The surface this binder covers, on an SGNH hydrolase-type esterase domain-containing protein from Verrucomicrobiota, is a patch of helices and loops rich in arginine and lysine, with acidic, aromatic and small residues among them. The binder is a helical, 75-residue minibinder that meets it through helices 2 and 3. Every structure and binding effect described here is computed, not measured.

Target sequence: MLRLLSWLPLFVLTVLAADKPAAYSTERFDKDIAAIEAADNANPPPQHAVLLSGASTFRRWKTYAEDFKGYPVINRGFGSSKTTDVLGYMDRITLPYHPRVVLFHCGSNDLNYDKATAAEVAERVRTYWRRVKAENPDCVMILLSVTRAPSRRAIWDEMKKTDALFQQIAKTEKGVTFLDINPALNLPDGEPRLGVYASDNLHPNEKGYEGIIALVRPALATAWKETAPAFTK

Starting binder: MKKTEEELEKMSLKELKELFRDLLYGSPGFTMEEDDFFENLKEFVNYGSSFPGYEEKKKIFREVSIEVLLEHINK

Modelled complex:
Amino acid sequence: MLRLLSWLPLFVLTVLAADKPAAYSTERFDKDIAAIEAADNANPPPQHAVLLSGASTFRRWKTYAEDFKGYPVINRGFGSSKTTDVLGYMDRITLPYHPRVVLFHCGSNDLNYDKATAAEVAERVRTYWRRVKAENPDCVMILLSVTRAPSRRAIWDEMKKTDALFQQIAKTEKGVTFLDINPALNLPDGEPRLGVYASDNLHPNEKGYEGIIALVRPALATAWKETAPAFTK
Amino acid sequence: MKKTEEELEKMSLKELKELFRDLLYGSPGFTMEEDDFFENLKEFVNYGSSFPGYEEKKKIFREVSIEVLLEHINK
């Protein structure tokens, strides 16, 4: 009789459909990500590449293949995304590629639309990185600043706090380098440069991307060299 | 699947966005401007009334979506 009762808890539950937290919902972009997966099945992207991970700055980067010439590069930015979306989809849109270098740019939509705090965004980025690093121990991340675009001036103070916390992530997490890209888009006094934004005063235009890649390439060259022992055997 | 302008005008903005995605991924010939419009449409639909100028922009997003879709949908 007692031994029959000890069986009941043990059929637990290999069937735990662990629900993702509501903040990491995977419903918003299911069709977008499914289309990417179908394209990947038809034409598999390179393993151990540079992965562009984040939101619309990457998604809208039409010239990225030429701008990153000399590196295997995968662009997996998806527009209107937040850090919670990147976390919610990372098992499908980050980890399968086994990246050598992650170039990360996301968080301004969290701050703008969700009124997230800088601390919340930074913790989500830290969680993202720890999951990438756990699956890819030789991977490194270049963590880009959030960009202080003219159309988002109301949240610039929270963006500055976010970048300060990103700098702390780079100091405390292994394999993270912080790169401030605001100099490509803003003057030394912090005001926006003329002629680097699209008509929405939010996204870079072609000149804006030229400035961004000029900052990114030296950091990428360093990261690529530093990771070579793990990836070139 | 081809659609008339009248059929498109019966669709919700969310449905127009989904159709736009399917055509964009399934066919060549979208311009870079049309691709950027789709990214704006996606943000508009995803954020709804939180999108800057939502009420003022709702009509124009709908009109432009239908215009672009009509150009591509019969290929």
């Amino acid at each position: 009789m007692l031994r029959l009762l000890s069986w009941l808890p043990l059929f637990v539950l290999t069937v735990l459909a662990a629900d993702k937290p509501a903040a990491y919902s995977t419903e918003r972009f299911d069709k977008d990500i499914a289309a990417i997966e179908a394209a990947d099945n038809a034409n598999p992207p390179p393993q151990h590449a540079v992965l562009l991970s984040g939101a619309s700055t990457f998604r809208r980067w039409k010239t990225y293949a030429e701008d990153f010439k000399g590196y295997p590069v995968i662009n997996r930015g998806f527009g209107s995304s937040k850090t919670t979306d990147v976390l919610g989809y990372m098992d499908r849109i980050t980890l399968p590629y086994h990246p050598r270098v992650v170039l990360f740019h996301c968080g301004s939509n969290d701050l703008n639309y969700d009124k997230a705090t800088a601390a919340e965004v930074a913790e989500r980025v830290r969680t993202y990185w720890r999951r990438v690093k756990a699956e890819n121990p030789d991977c490194v991340m270049i963590l880009l600043s959030v960009t202080r675009a003219p159309s988002r001036r109301a949240i610039w103070d929270e963006m500055k706090k976010t970048d300060a916390l990103f700098q702390q992530i780079a100091k405390t997490e292994k394999g993270v380098t912080f790169l401030d890209i605001n100099p490509a888009l803003n003057l030394p006094d912090g005001e926006p440069r003329l002629g680097v934004y699209a008509s929405d005063n939010l996204h870079p235009n072609e000149k804006g991307y030229e400035g961004i890649i000029a900052l990114v390439r030296p950091a990428l060259a360093t990261a690529w060299k530093e990771t070579a022992p793990a990836f070139t055997k | 699947m081809k659609k008339t302008e009248e059929e498109l005008e019966k669709m919700s903005l969310k449905e127009l966005k989904e159709l736009f995605r399917d055509l964009l991924y399934g066919s060549p010939g979208f311009t870079m401007e049309e691709d950027d419009f789709f990214e704006n449409l996606k943000e508009f639909v995803n954020y709804g009334s939180s999108f800057p100028g939502y009420e003022e922009k709702k009509k124009i997003f709908r009109e432009v979506s239908i215009e672009v879709l009509l150009e591509h949908i019969n290929k």

Each variant is made from the best design so far, called the parent, and compared with it. Residues belong to the binder unless labelled as the target's.

The first variant combines p.Lys17Phe in helix 2 with p.Ser50Phe in helix 3, and scores far below the starting design. In the parent, Lys17 has no lasting contact and Ser50 only grazes target Tyr113. The variant cannot be placed reliably on the target, so neither phenylalanine can be singled out as the cause.

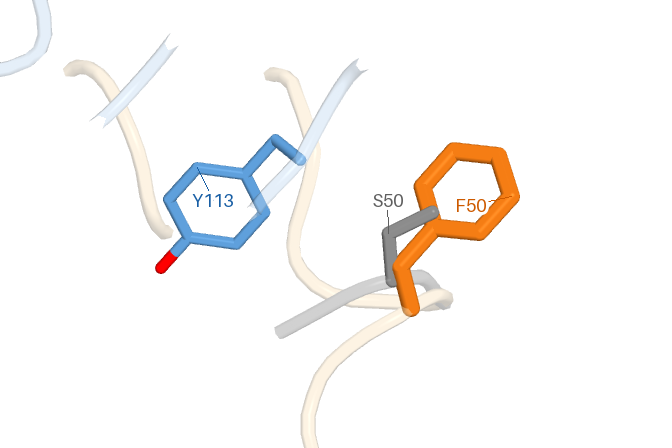
The p.Ser50Phe edit laid onto the parent's pose, with the old side chain gray, the new one orange and target Tyr113 blue. Throughout, dashed lines are the polar contacts of just the one model drawn; some don't hold up in repeat predictions, and the text doesn't count them.

Pairing p.Ser49Glu with p.Ser50Phe greatly reduces predicted binding. Ser49, also in helix 3, makes no consistent contact, and again no dependable pose emerges. Suspicion falls on the shared Phe50, although it is not tested alone.

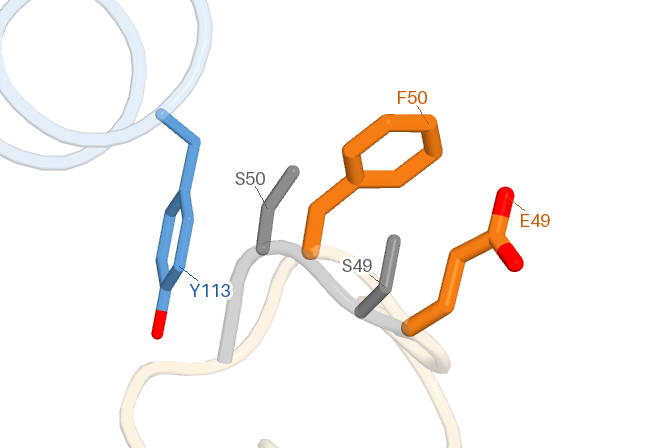
The p.Ser49Glu and p.Ser50Phe edits on the parent's pose, with target Tyr113.

With p.Met32Asn, p.Asn46Phe and p.Ser49Glu, all in helix 3, the modelled interface improves. Asn32 rests against target Lys62 as methionine does, and Glu49 has no steady partner. Position 46 trades a hydrogen bond to target Ser80 for packing against target Arg28, Phe29 and Ser80. Elsewhere, Glu43 gains a backbone hydrogen bond to that serine, while Glu39 loses its packing with target Arg60. An aromatic ring suits the flat faces of arginine and phenylalanine, making Phe46 a plausible but unproven contributor. All three edits are carried forward.

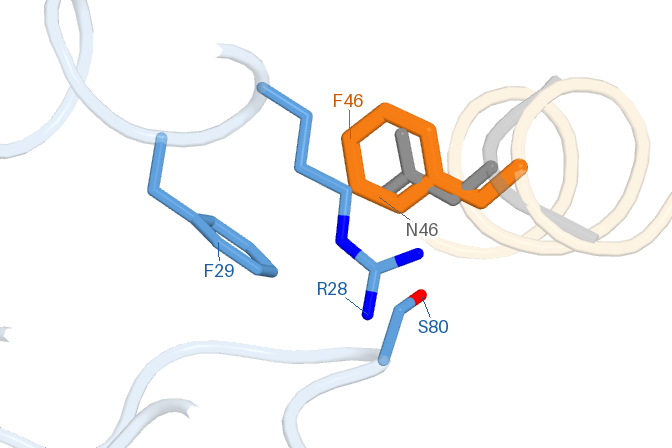
The p.Asn46Phe edit with target Arg28, Phe29 and Ser80.

The combination of p.Asn32Lys, p.Phe46Asn and p.Arg62Lys scores below this new parent. Asn46 recovers its hydrogen bond to target Ser80 and still touches target Arg28, but the contact with target Phe29 goes, as does the Glu43 backbone bond. This fits a benefit from the ring, though Lys32 also brings a positive charge against target Lys62. The binder's own position 62, in helix 4, has no regular contact in either form.

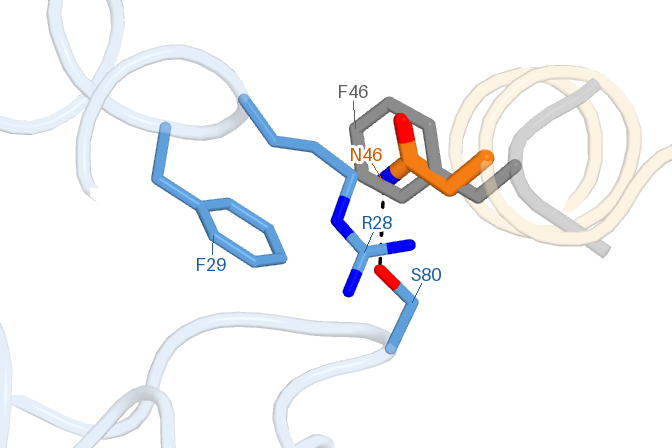
The p.Phe46Asn edit with target Arg28, Phe29 and Ser80.

Together, p.Asn32Lys and p.Asp36Glu are predicted to destabilize the complex severely. Both positions meet target Lys62 in the parent, Asp36 through a salt bridge. Adding a like charge while lengthening the acid might upset that arrangement, but the variant's placement is too uncertain to tell.

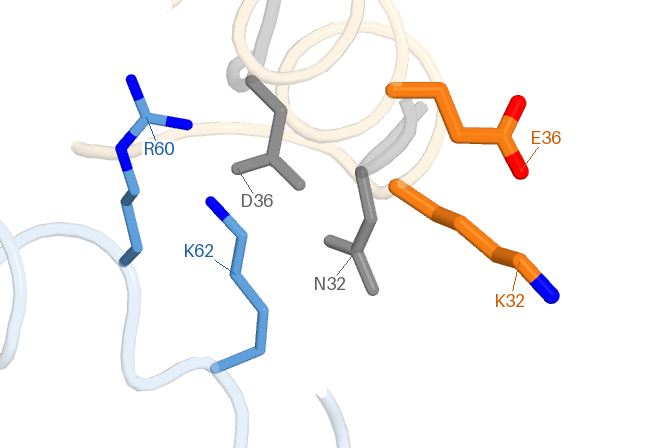
The p.Asn32Lys and p.Asp36Glu edits on the parent's pose, with target Arg60 and Lys62.

Introducing two tyrosines, p.Asn32Tyr and p.Phe46Tyr, is predicted to be very damaging. One adds bulk beside target Lys62, and the other adds a hydroxyl to the ring lying against target Arg28, Phe29 and Ser80. Either could be hard to accommodate, and there is no trustworthy pose to decide between them.

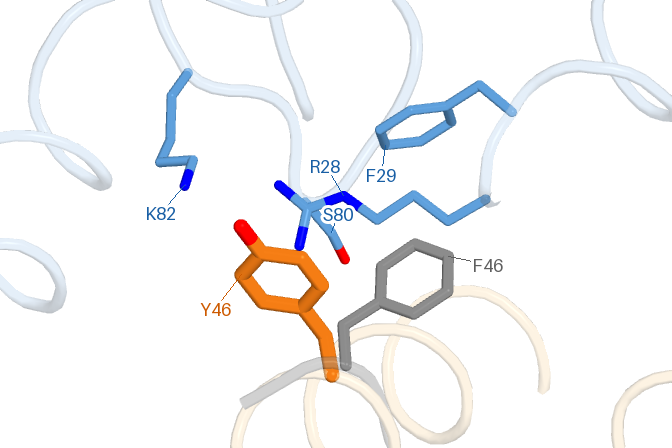
The p.Phe46Tyr edit on the parent's pose, with target Arg28, Phe29, Ser80 and Lys82.

A single edit in helix 2, p.Glu18Asp, improves predicted binding. Both acids form a salt bridge with target Lys31, so the contacts do not explain the gain. Perhaps the shorter side chain gives up less freedom on pairing. Asp18 joins the parent.

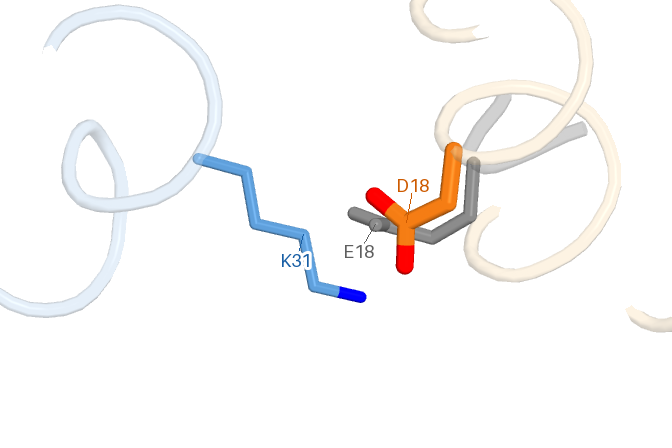
The p.Glu18Asp edit with target Lys31.

When the loop edit p.Pro28Glu accompanies p.Ser50Phe, the modelled interface deteriorates sharply. Ser50 sits against target Tyr113 in this parent, whereas Phe50 finds no stable contact, and position 28 has none before or after. The binder shifts, losing the packing of Glu43 with target Tyr113 and of Tyr47 with target Lys82. Either the added bulk or a loop loosened by losing proline could be responsible.

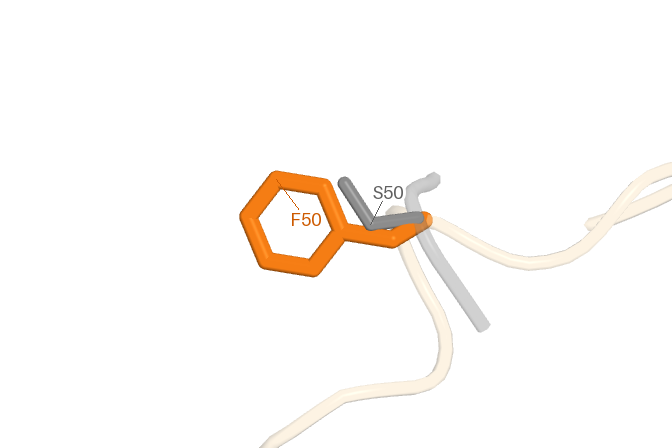
The p.Ser50Phe edit, with the parent laid onto the variant's pose.

On its own, p.Gly26Ser in helix 2 scores far below the parent. Neither residue holds the target directly, yet the binder moves, and Glu43 and Ser50 stop packing against target Tyr113. Glycine may allow a backbone shape or a tight fit that serine cannot.

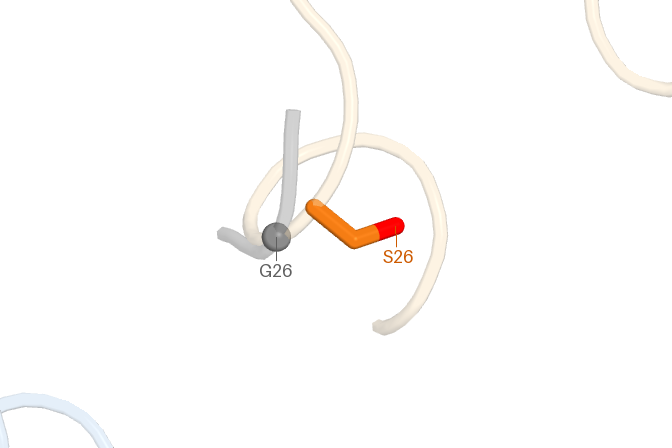
The p.Gly26Ser edit in close-up.

With p.Asn32Trp, predicted binding is greatly reduced. The small amide beside target Lys62 becomes a large double ring, and the complex no longer has a well-defined arrangement. Because this edit comes alone, the loss belongs to tryptophan, possibly through crowding.

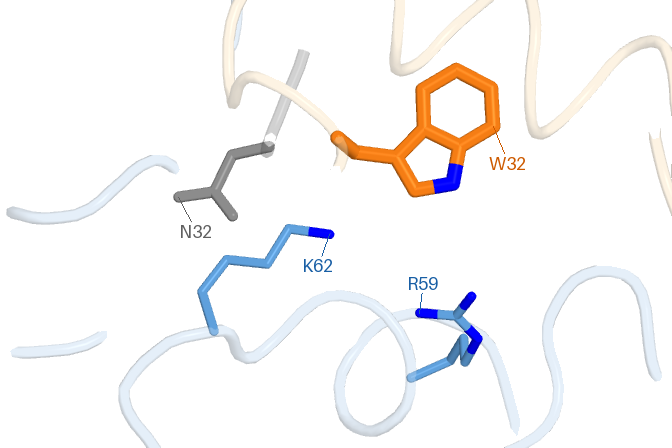
The p.Asn32Trp edit on the parent's pose, with target Arg59 and Lys62.

The variant carrying p.Glu9Lys and p.Ser50Phe is predicted to destabilize the complex strongly. It reverses a helix 1 charge that has no steady target partner and replaces the serine touching target Tyr113. Without a reliable pose, the cause stays open.

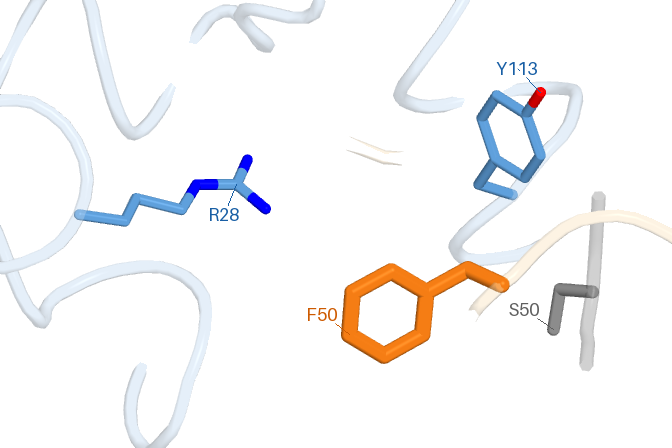
The p.Ser50Phe edit on the parent's pose, with target Arg28 and Tyr113.

In helix 4, p.Lys57Leu is predicted to be highly damaging. Neither side chain engages the target, but the binder settles differently. Arg21 loses its packing against target Lys31 and Asp32, and Tyr25 moves from target Ala35 to target Lys31. The effect appears indirect, perhaps because a hydrophobic leucine alters how the binder's helices fit together.

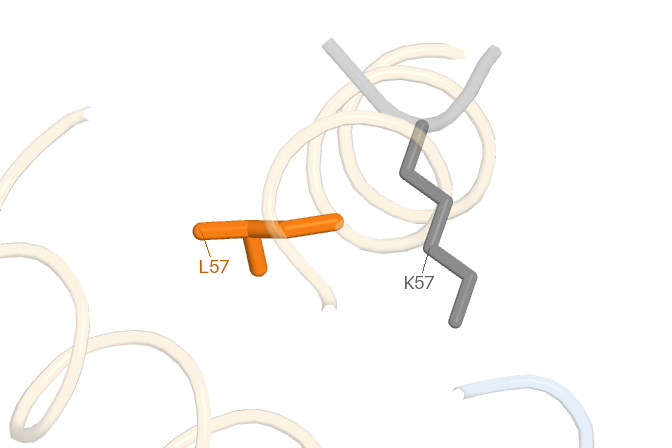
The p.Lys57Leu edit, with the parent laid onto the variant's pose.

Combining p.Asn32Tyr with p.Asp36Glu reduces predicted binding. Tyr32 still touches target Lys62, and the longer Glu36 forms salt bridges with both target Arg60 and Lys62. Farther along, Phe51 takes over from Ser50 against target Tyr113, and Glu43 loses its packing with target Ser80. An extra salt bridge therefore does not guarantee a better model, and here the rearrangement may cost more than the bridge returns.

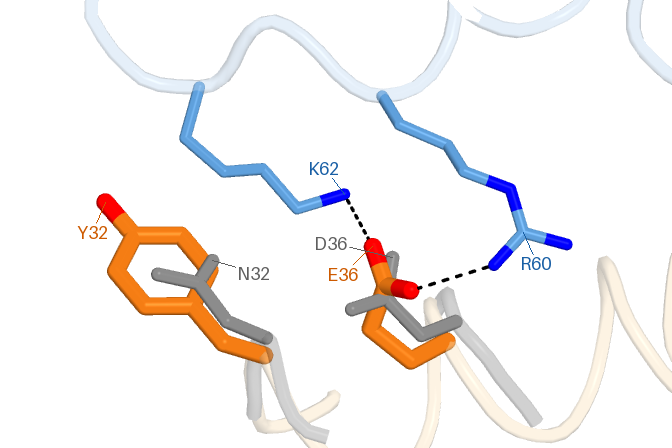
The p.Asn32Tyr and p.Asp36Glu edits with target Arg60 and Lys62.

Removing a side chain with p.Ser50Gly gives a variant that scores far below the parent. The serine that meets target Tyr113 is gone, and the binder's position becomes uncertain. Glycine also tends to weaken helices, so helix 3 may suffer.

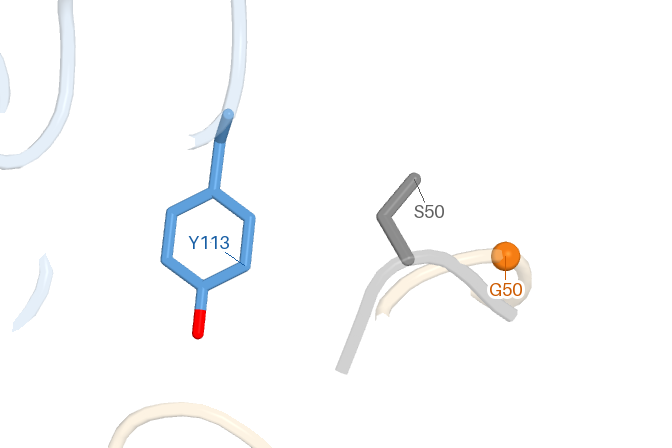
The p.Ser50Gly edit on the parent's pose, with target Tyr113.

With p.Ser50Phe, p.Glu55Asp and p.Ser65Thr, predicted binding falls steeply. The latter two are conservative helix 4 changes at positions without lasting target contacts, while the first alters a neighbour of target Tyr113. No convincing pose is available to separate their effects.

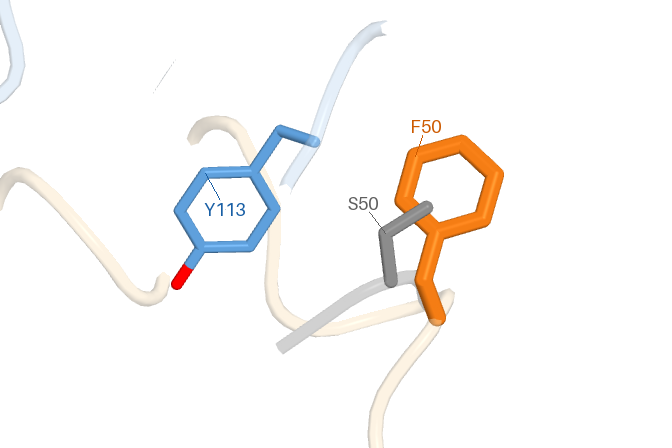
The p.Ser50Phe edit overlaid on the parent's pose, with target Tyr113.

The pair p.Lys17Phe and p.Ser50Phe, applied to the current parent, scores above it, and both edits are kept. Neither ring makes a persistent target contact, and position 50 gives up target Tyr113. The gains lie in helix 2: Arg21 hydrogen-bonds to the backbone of target Arg28, Asp22 forms a salt bridge with target Lys31, and Tyr25 hydrogen-bonds to target Asp32. Arg21 also escapes a close like-charge approach to target Lys31. These changes seem to outweigh the lost packing of Arg21 with target Asp32 and of Glu43 with target Ser80. The same pair scores very poorly on the starting design, so its effect depends on the edits adopted since.

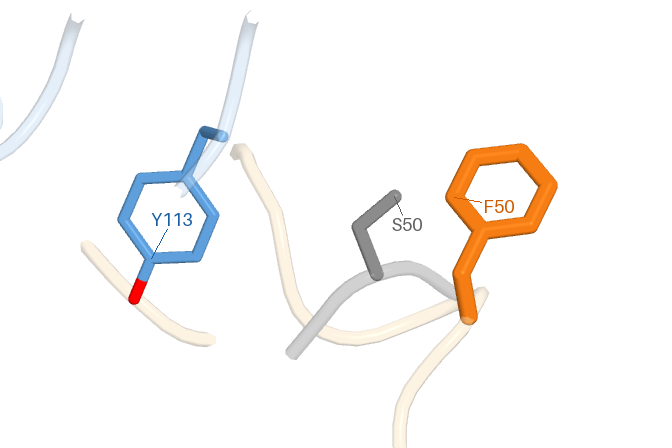
The p.Ser50Phe edit with target Tyr113.

Under p.Asn32Lys, p.Lys42Ile and p.Phe46Leu, the modelled interface deteriorates greatly. The parent's Lys42, in helix 3, lies against target Phe29, pairs with target Asp32 and hydrogen-bonds to the backbone of target Gly79. Isoleucine, lacking the charged tip, merely touches that glycine. Leu46 retains target Arg28 and Phe29 but loses target Ser80, and Lys32 leaves target Lys62. As the binder shifts, Glu39 gains contact with target Arg60, but the salt bridges from Asp35 to target Arg59 and from Asp36 to target Lys62 break. Any of the edits could contribute.

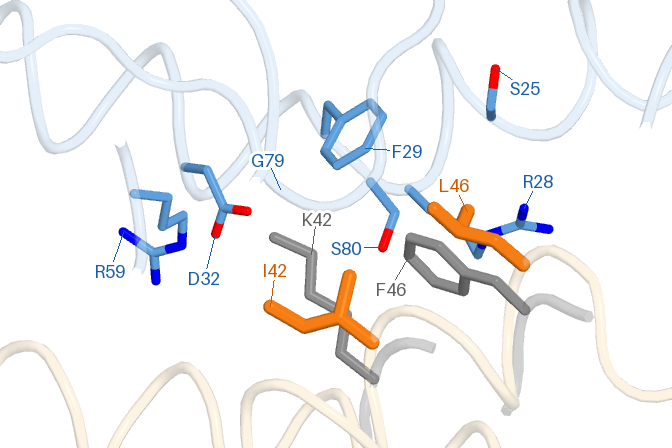
The p.Lys42Ile and p.Phe46Leu edits among target residues including Arg28, Phe29, Asp32, Gly79 and Ser80.

The best design overall carries p.Lys17Phe, p.Glu18Asp, p.Met32Asn, p.Asn46Phe, p.Ser49Glu and p.Ser50Phe. It scores far above the start, and its interface is predicted with confidence.

Final binder: MKKTEEELEKMSLKELFDLFRDLLYGSPGFTNEEDDFFENLKEFVFYGEFFPGYEEKKKIFREVSIEVLLEHINK

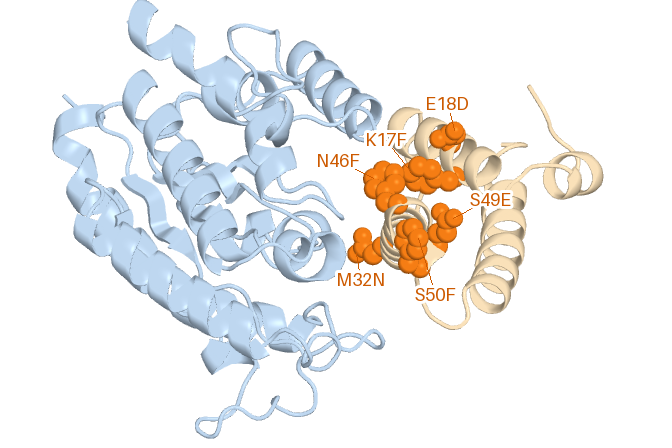
The final complex, with the target pale blue, the binder pale orange and side chains that differ from the start as orange spheres.

The predictions favor a binder that answers this target's positive charges with acids along helix 3: Asp35, Asp36 and Glu39 for the target's Arg59 and Lys62 patch, and Glu43 for target Arg152. Polar Asn40 serves target Arg60, while Lys42 supplies a long, positive side chain for target Phe29, Asp32 and Gly79. Aromatic rings cover the adjoining surface, with Phe46 against target Arg28, Phe29 and Ser80, and Tyr47 and Phe51 against target Tyr113. In helix 2, Arg21, Asp22 and Tyr25 provide complementary charges and hydrogen bonds around target Lys31 and Asp32. Aspartate is preferred to glutamate at 18, although it is not among the final contacts.

The models also favor keeping a small, neutral Asn32 and the shorter acid at 36. They disfavor Trp32, Ser26, Gly50 and Leu57, each tested alone, and every combination that puts lysine or tyrosine at 32 or replaces Phe46. Phe50 is favored only alongside Phe17 in the already improved binder, so even positions without a direct contact need to be judged in the sequence that will carry them.